# Nanobody edits against a Pasteurellaceae endonuclease domain-containing protein

The starting design is a 117-residue nanobody modelled against a helix and neighbouring strands of an endonuclease domain-containing protein from Pasteurellaceae.

Target: MRKKESPRLKKFAKKLRNEMTQEEYLLWQEIRRRQINGVRFLRQKVIGNYIVDFVSLEKKLIIELDGSQHSEQIEYDNKRTSFLKQQGFQVVRFWNSEVVYEMDMVLEILWNLTTTEE

Starting design: QLQLVESGGGLVQAGGSLRLSCTASGSGVIMGWFRQGPGKEREFVASIGVYGGITYYVDSVKGRFTISRDNAKNTLYLQMNSLKSEDTAVYYCAALTLVDGRPVWHWGKGTRVTVSS

Predicted structure:
Amino acid sequence: MRKKESPRLKKFAKKLRNEMTQEEYLLWQEIRRRQINGVRFLRQKVIGNYIVDFVSLEKKLIIELDGSQHSEQIEYDNKRTSFLKQQGFQVVRFWNSEVVYEMDMVLEILWNLTTTEE
Amino acid sequence: QLQLVESGGGLVQAGGSLRLSCTASGSGVIMGWFRQGPGKEREFVASIGVYGGITYYVDSVKGRFTISRDNAKNTLYLQMNSLKSEDTAVYYCAALTLVDGRPVWHWGKGTRVTVSS
Repeated sequence: MRKKESPRLKKFAKKLRNEMTQEEYLLWQEIRRRQINGVRFLRQKVIGNYIVDFVSLEKKLIIELDGSQHSEQIEYDNKRTSFLKQQGFQVVRFWNSEVVYEMDMVLEILWNLTTTEE
Repeated sequence: QLQLVESGGGLVQAGGSLRLSCTASGSGVIMGWFRQGPGKEREFVASIGVYGGITYYVDSVKGRFTISRDNAKNTLYLQMNSLKSEDTAVYYCAALTLVDGRPVWHWGKGTRVTVSS
């Protein structure tokens, strides 16, 4: 069984890749070019019906940046996370403030999540 | 629920050594030690990645403190050498887990270390 992603969603994802938020830009500067454990990340990739902020396909790791702690937003994020986990991805979510003010912690987590156990 | 129990704190003279232990009921993505000195905010001391064993240290303890982990006993250690009065603090064992994708720190109750001159 093969499921094709929507052409409109793919076009929208391409537009988002050209219009990074400040927090996306900050994190991207730290993870691009295989800087984290030699792992390649892609930006604004379509997976199912969602556009994810960053993904490593080889590690099946998705990184999401969130700008709000409203209860409504949290429930939506949980549904999104459950779907992505069902597709075989591990999901890690950071608040935008963590990217801005606690980047060292963000990168330490990403190093550990991309490290393969022997 | 993840539980963290510290031990090994006490009174030690400056220049001395002390080894802290933390027994955990489970593991996180990252394990570590934080400390809170009198009248100060809790600060990071050291961490170790559970999967990769990569360690990090705050600059003030580099070369003096060593973090380690015994996977078989699920026990975290902090070897503290060349102790200084400014190391006086309550030391907290910490574990970082992912809860619905979000990093969440879990804390022990702490163990007091007093460094006398």

Numbering runs sequentially along each chain, not by an antibody scheme. Binder residues V29, I30, I54, Y56, L96 and L98 cover the target helix between E108 and L113, and binder S47 hydrogen-bonds to target E108. On the strands, binder G101 pairs backbones with target R93, binder R102 forms a salt bridge with target D66, and binder P103 lies against target F94.

All structures, and all verdicts on whether an edit strengthens, weakens or preserves binding, come from computation rather than measurement. Each round edits the baseline, the best design so far, and only improvements are carried forward.

## Round 1: G52S

Q: Would the G52S variant be expected to bind less well than the baseline?

A: No, comparable binding is expected. Glycine only grazes target N112 and T115, whereas serine rests on target W111. Binder P103 gains a contact, but binder V29, I30 and Y56 each lose some helix packing, so the changes may cancel.

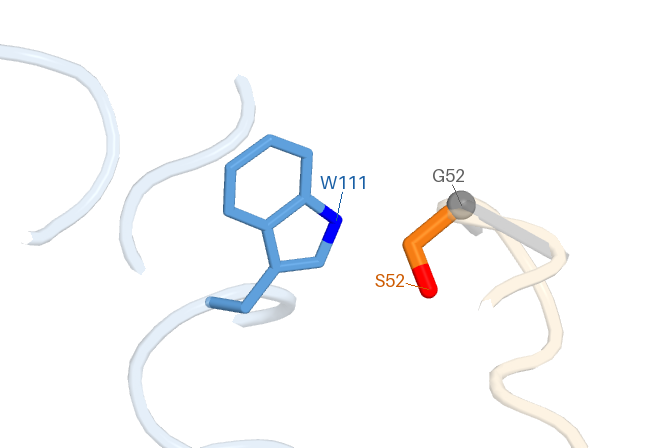
G52S beside target W111, with the old binder laid onto the new pose, the old side chain gray, the new one orange and target residues blue. Dashes in these pictures mark polar contacts in a single prediction; the discussion ignores those that don't recur across predictions.

## Round 2: L96F

Q: Is the L96F variant predicted to lose affinity?

A: Yes, a large loss is predicted. Leucine sits against target I109, while the variant cannot be placed reliably. A rigid aromatic ring may be too bulky for this hydrophobic spot.

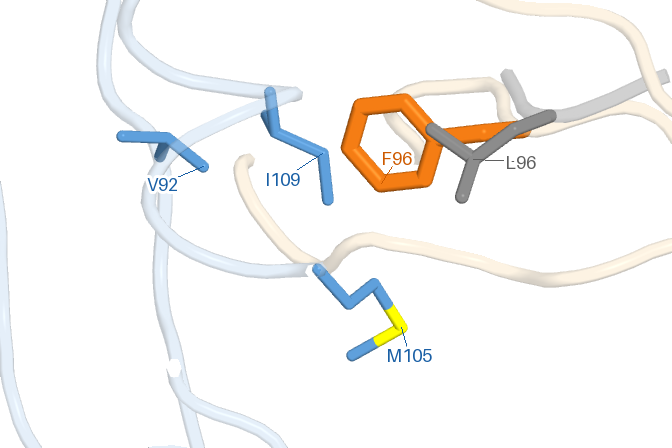
L96F with target V92, M105 and I109.

## Round 3: L98I

Q: Is L98I expected to be deleterious to binding?

A: No, it is expected to be neutral. Leucine packs against target L113, whereas isoleucine only brushes it and nearby residues. A new hydrogen bond from binder R102 to the target R93 backbone may offset the looser fit.

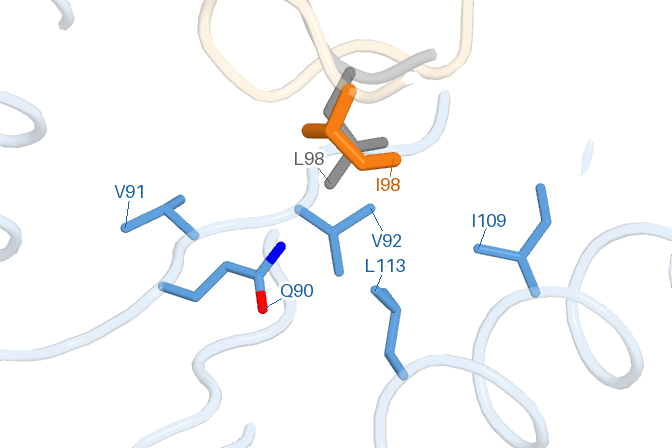
L98I with target Q90, V91, V92, I109 and L113.

## Round 4: I30R

Q: Is I30R predicted to make the binder less effective?

A: Yes, far less effective in the prediction. Isoleucine lies against target E108 and I109, and the variant has no dependable pose. Although arginine could pair with glutamate, its length and charge probably suit this packing site poorly.

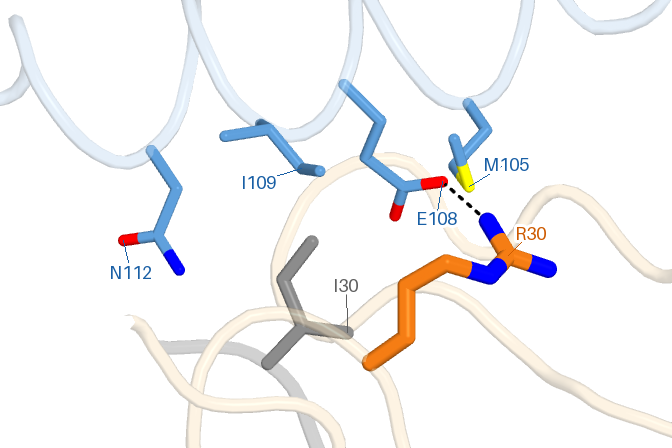
I30R with target M105, E108, I109 and N112.

## Round 5: R102H

Q: Would weaker binding be predicted for R102H?

A: No, similar binding is predicted. Histidine replaces the salt bridge to target D66 with a hydrogen bond, keeps the packing against target R93 and W95, and bonds to the target R93 backbone. It also removes a close approach of positive charges at target R93, so the salt bridge appears replaceable.

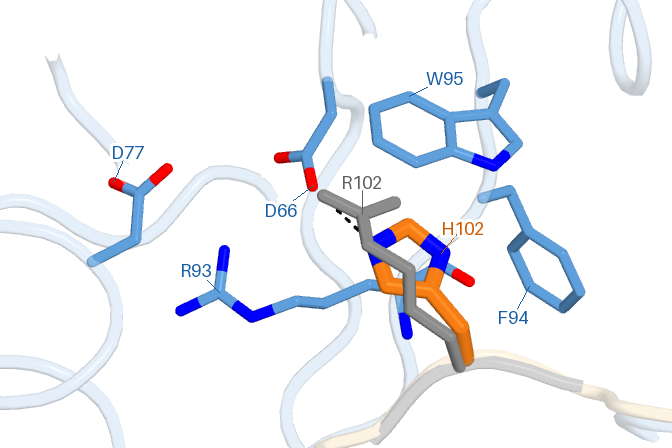
R102H with target D66, R93 and W95.

## Round 6: S47K

Q: Does the S47K variant lose predicted affinity?

A: No, predicted affinity is preserved. Serine's hydrogen bond to target E108 gives way to a salt bridge with target D104. The binder shifts, rearranging the contacts of its V29 and I30 and losing packing by its Y56, which may absorb any benefit.

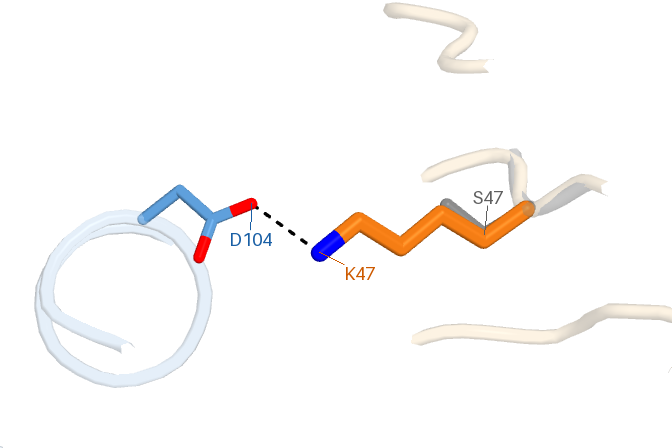
S47K with target D104, the old binder laid onto the new pose.

## Round 7: V29Y

Q: Is V29Y computed to harm binding?

A: Yes, the computed harm is severe. Valine fits against target N112 and L113, but no trustworthy placement emerges with tyrosine. The helix may be too close to admit a large ring.

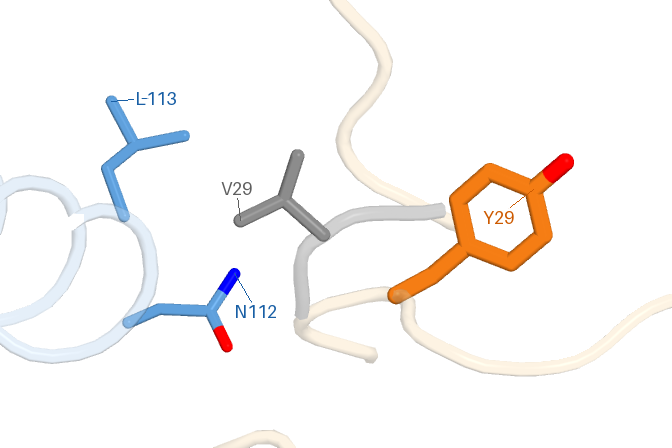
V29Y with target N112 and L113.

## Round 8: R102D

Q: Is R102D expected to render the binder less effective?

A: Yes, it is expected to be much less effective. Arginine pairs with target D66 and lies along target R93 and W95. The variant's pose is uncertain, but aspartate would plausibly repel target D66 and offer less packing surface.

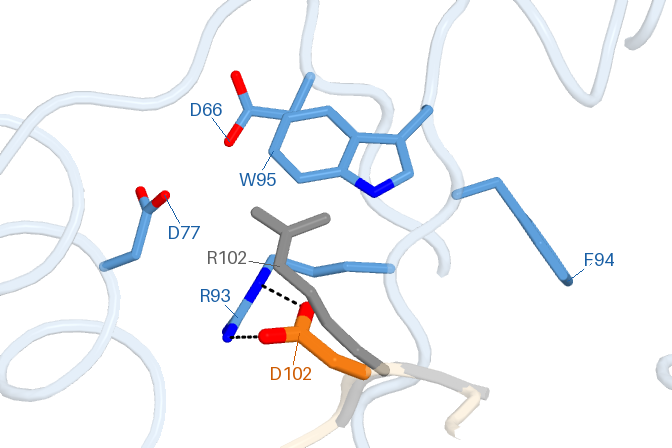
R102D with target D66, D77, R93 and W95.

## Round 9: R102E

Q: Would the R102E variant be expected to bind less well than the baseline?

A: Yes, far weaker binding is expected, and the pose is unresolved. Glutamate is longer than aspartate yet also fails to replace arginine, suggesting that negative charge near target D66 is the shared problem.

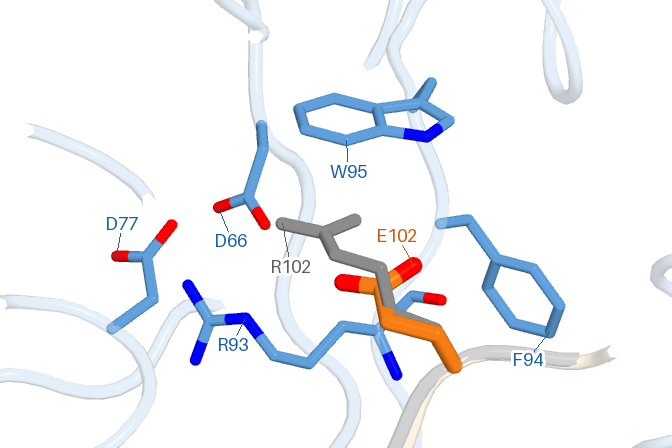
R102E laid onto the earlier design's pose, with target D66, D77, R93 and W95.

## Round 10: I54R

Q: Is the I54R variant predicted to lose affinity?

A: No, it is predicted to gain affinity. Arginine keeps isoleucine's packing against target W111 and adds packing and a salt bridge with target E108. Its long stem and charged tip seem to suit this aromatic and acidic pair. Binder S47 loses its hydrogen bond to target E108, while the backbone of binder Y51 gains one to target N112. I54R joins the baseline.

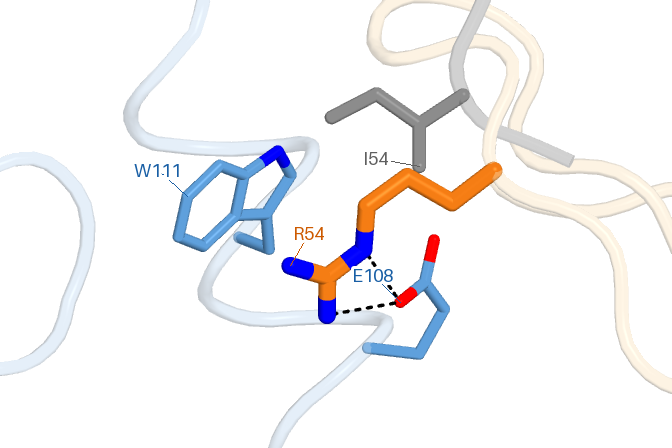
I54R with target E108 and W111.

## Round 11: G52S

Q: With I54R in place, is G52S expected to be deleterious?

A: No, it is expected to be advantageous. Glycine here already makes a backbone hydrogen bond to target N112, which serine keeps while adding another through its hydroxyl. The same edit was neutral in round 1, so binder R54 may position the loop to make use of it. The baseline becomes I54R+G52S.

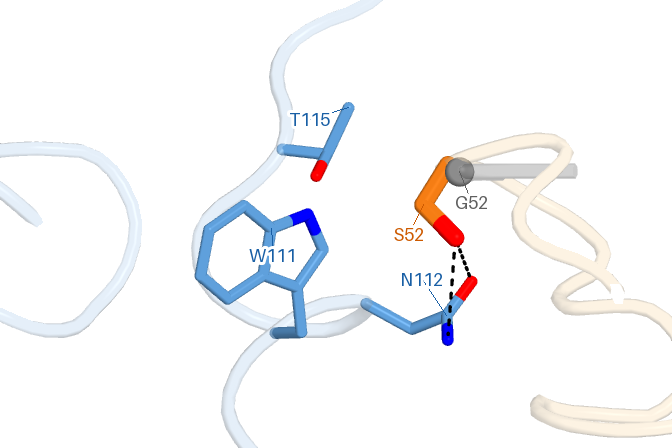
G52S with target W111, N112 and T115.

## Round 12: R54S

Q: Is R54S predicted to make the binder less effective?

A: Yes, predicted binding falls sharply. Serine scarcely reaches target E108, giving up the salt bridge and the packing against target W111. Binder S52 also loses its hydrogen bonds to target N112, supporting the idea that arginine holds this loop in place.

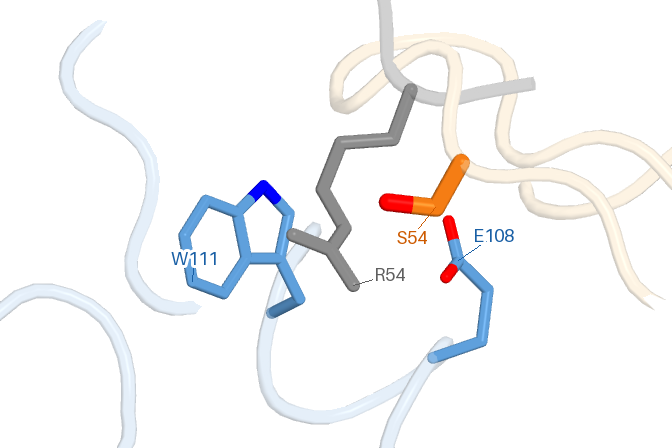
R54S with target E108 and W111.

## Round 13: R102S

Q: Would poorer binding be predicted for R102S?

A: Yes, poorer binding is predicted. Serine only skims target R93, losing arginine's salt bridge to target D66 and its packing against target W95. Since histidine was tolerated earlier, reach and packing may matter more than a full positive charge.

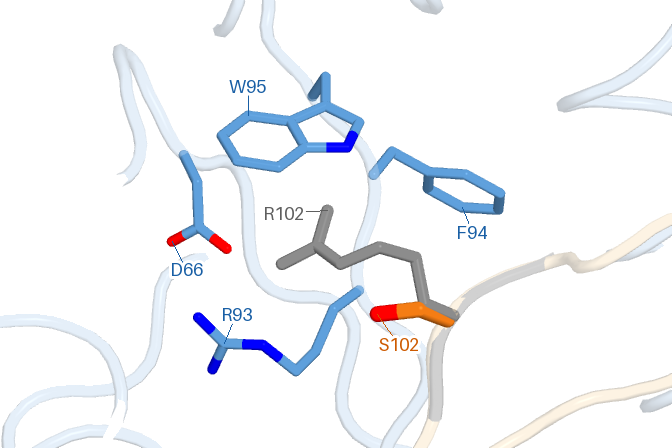
R102S with target D66, R93 and W95.

## Round 14: P103W

Q: Does the P103W variant lose computed affinity?

A: Yes, computed affinity drops greatly. Tryptophan keeps proline's contacts with target F94 and I109, adds target V92 and L113, and hydrogen-bonds to the target R93 backbone. However, binder L98 loses its hold on target V92 and L113, and binder Y51 stops packing against target N112. The large ring may displace its neighbour, and the loop may miss proline's rigidity.

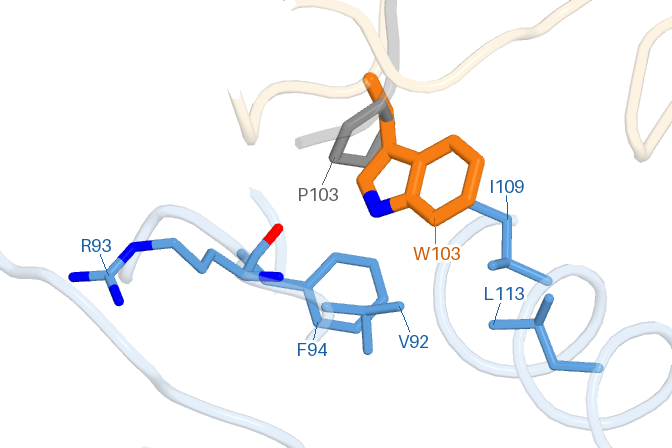
P103W with target V92, R93, F94, I109 and L113.

## Round 15: Y51K

Q: Is Y51K predicted to be deleterious to binding?

A: No, it is predicted to help. Lysine packs against target N112 and T115 as tyrosine does, but the hydrogen bond now goes to the target N112 backbone. The backbones of binder V50 and S52 release target N112, while binder S52 gains a hydrogen bond to target E108 and packing against target W111. Binder I30 trades target I109 for M105. These exchanges do not single out a cause, though lysine may suit the target's acidic tail. The baseline becomes I54R+G52S+Y51K.

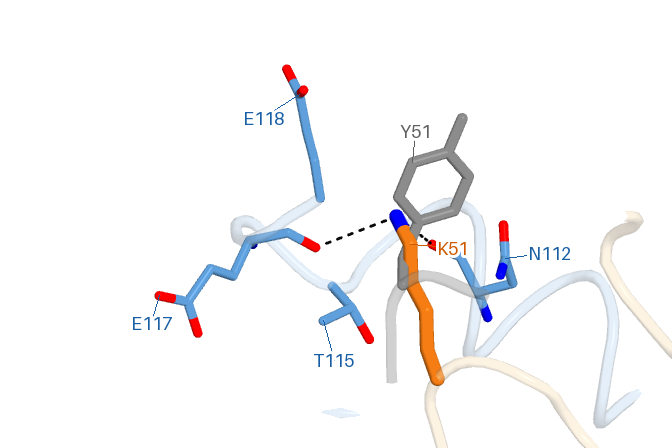
Y51K with target N112, T115, E117 and E118.

## Round 16: G101F

Q: Is G101F expected to render the binder less effective?

A: Yes, less effective binding is expected. Phenylalanine keeps the backbone pairing with target R93 and adds packing against target T81, K85, V91 and R93, while binder L98 loses contact with target I109. The contacts alone do not explain the decline; the loop may need a backbone shape that glycine adopts more easily.

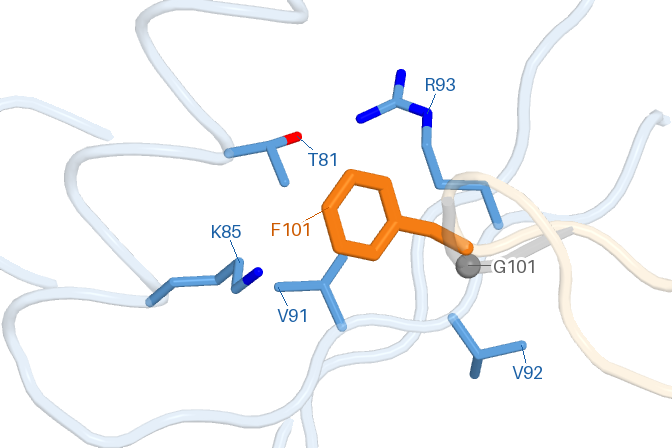
G101F with target T81, K85, V91 and R93.

## The best design and what the predictions favor

The best design carries I54R+G52S+Y51K. It has a confidently modelled interface and is predicted to bind far better than the start.

Final design: QLQLVESGGGLVQAGGSLRLSCTASGSGVIMGWFRQGPGKEREFVASIGVKSGRTYYVDSVKGRFTISRDNAKNTLYLQMNSLKSEDTAVYYCAALTLVDGRPVWHWGKGTRVTVSS

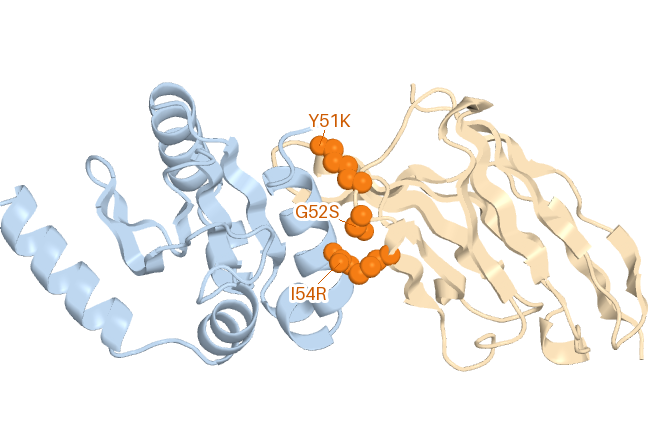
The whole final complex, with the target pale blue, the binder pale orange and the side chains that differ from the start as orange spheres.

Along the target helix, the predictions favor polar partners for target E108 and N112: arginine at binder position 54, serine at 52 once that arginine is present, and lysine at 51. Binder V29, I30 and L96 supply aliphatic packing, supported by leucine or isoleucine at 98, while binder position 47 accepts serine or lysine.

At the target strands, they favor glycine at binder position 101 for backbone pairing, proline at 103, and arginine or histidine at 102 to bond with target D66 while covering target R93 and W95. They disfavor acids at binder position 102, serine at 54 or 102, arginine at 30, and the aromatic replacements tried at 29, 96, 101 and 103, even where a larger ring touches more of the target.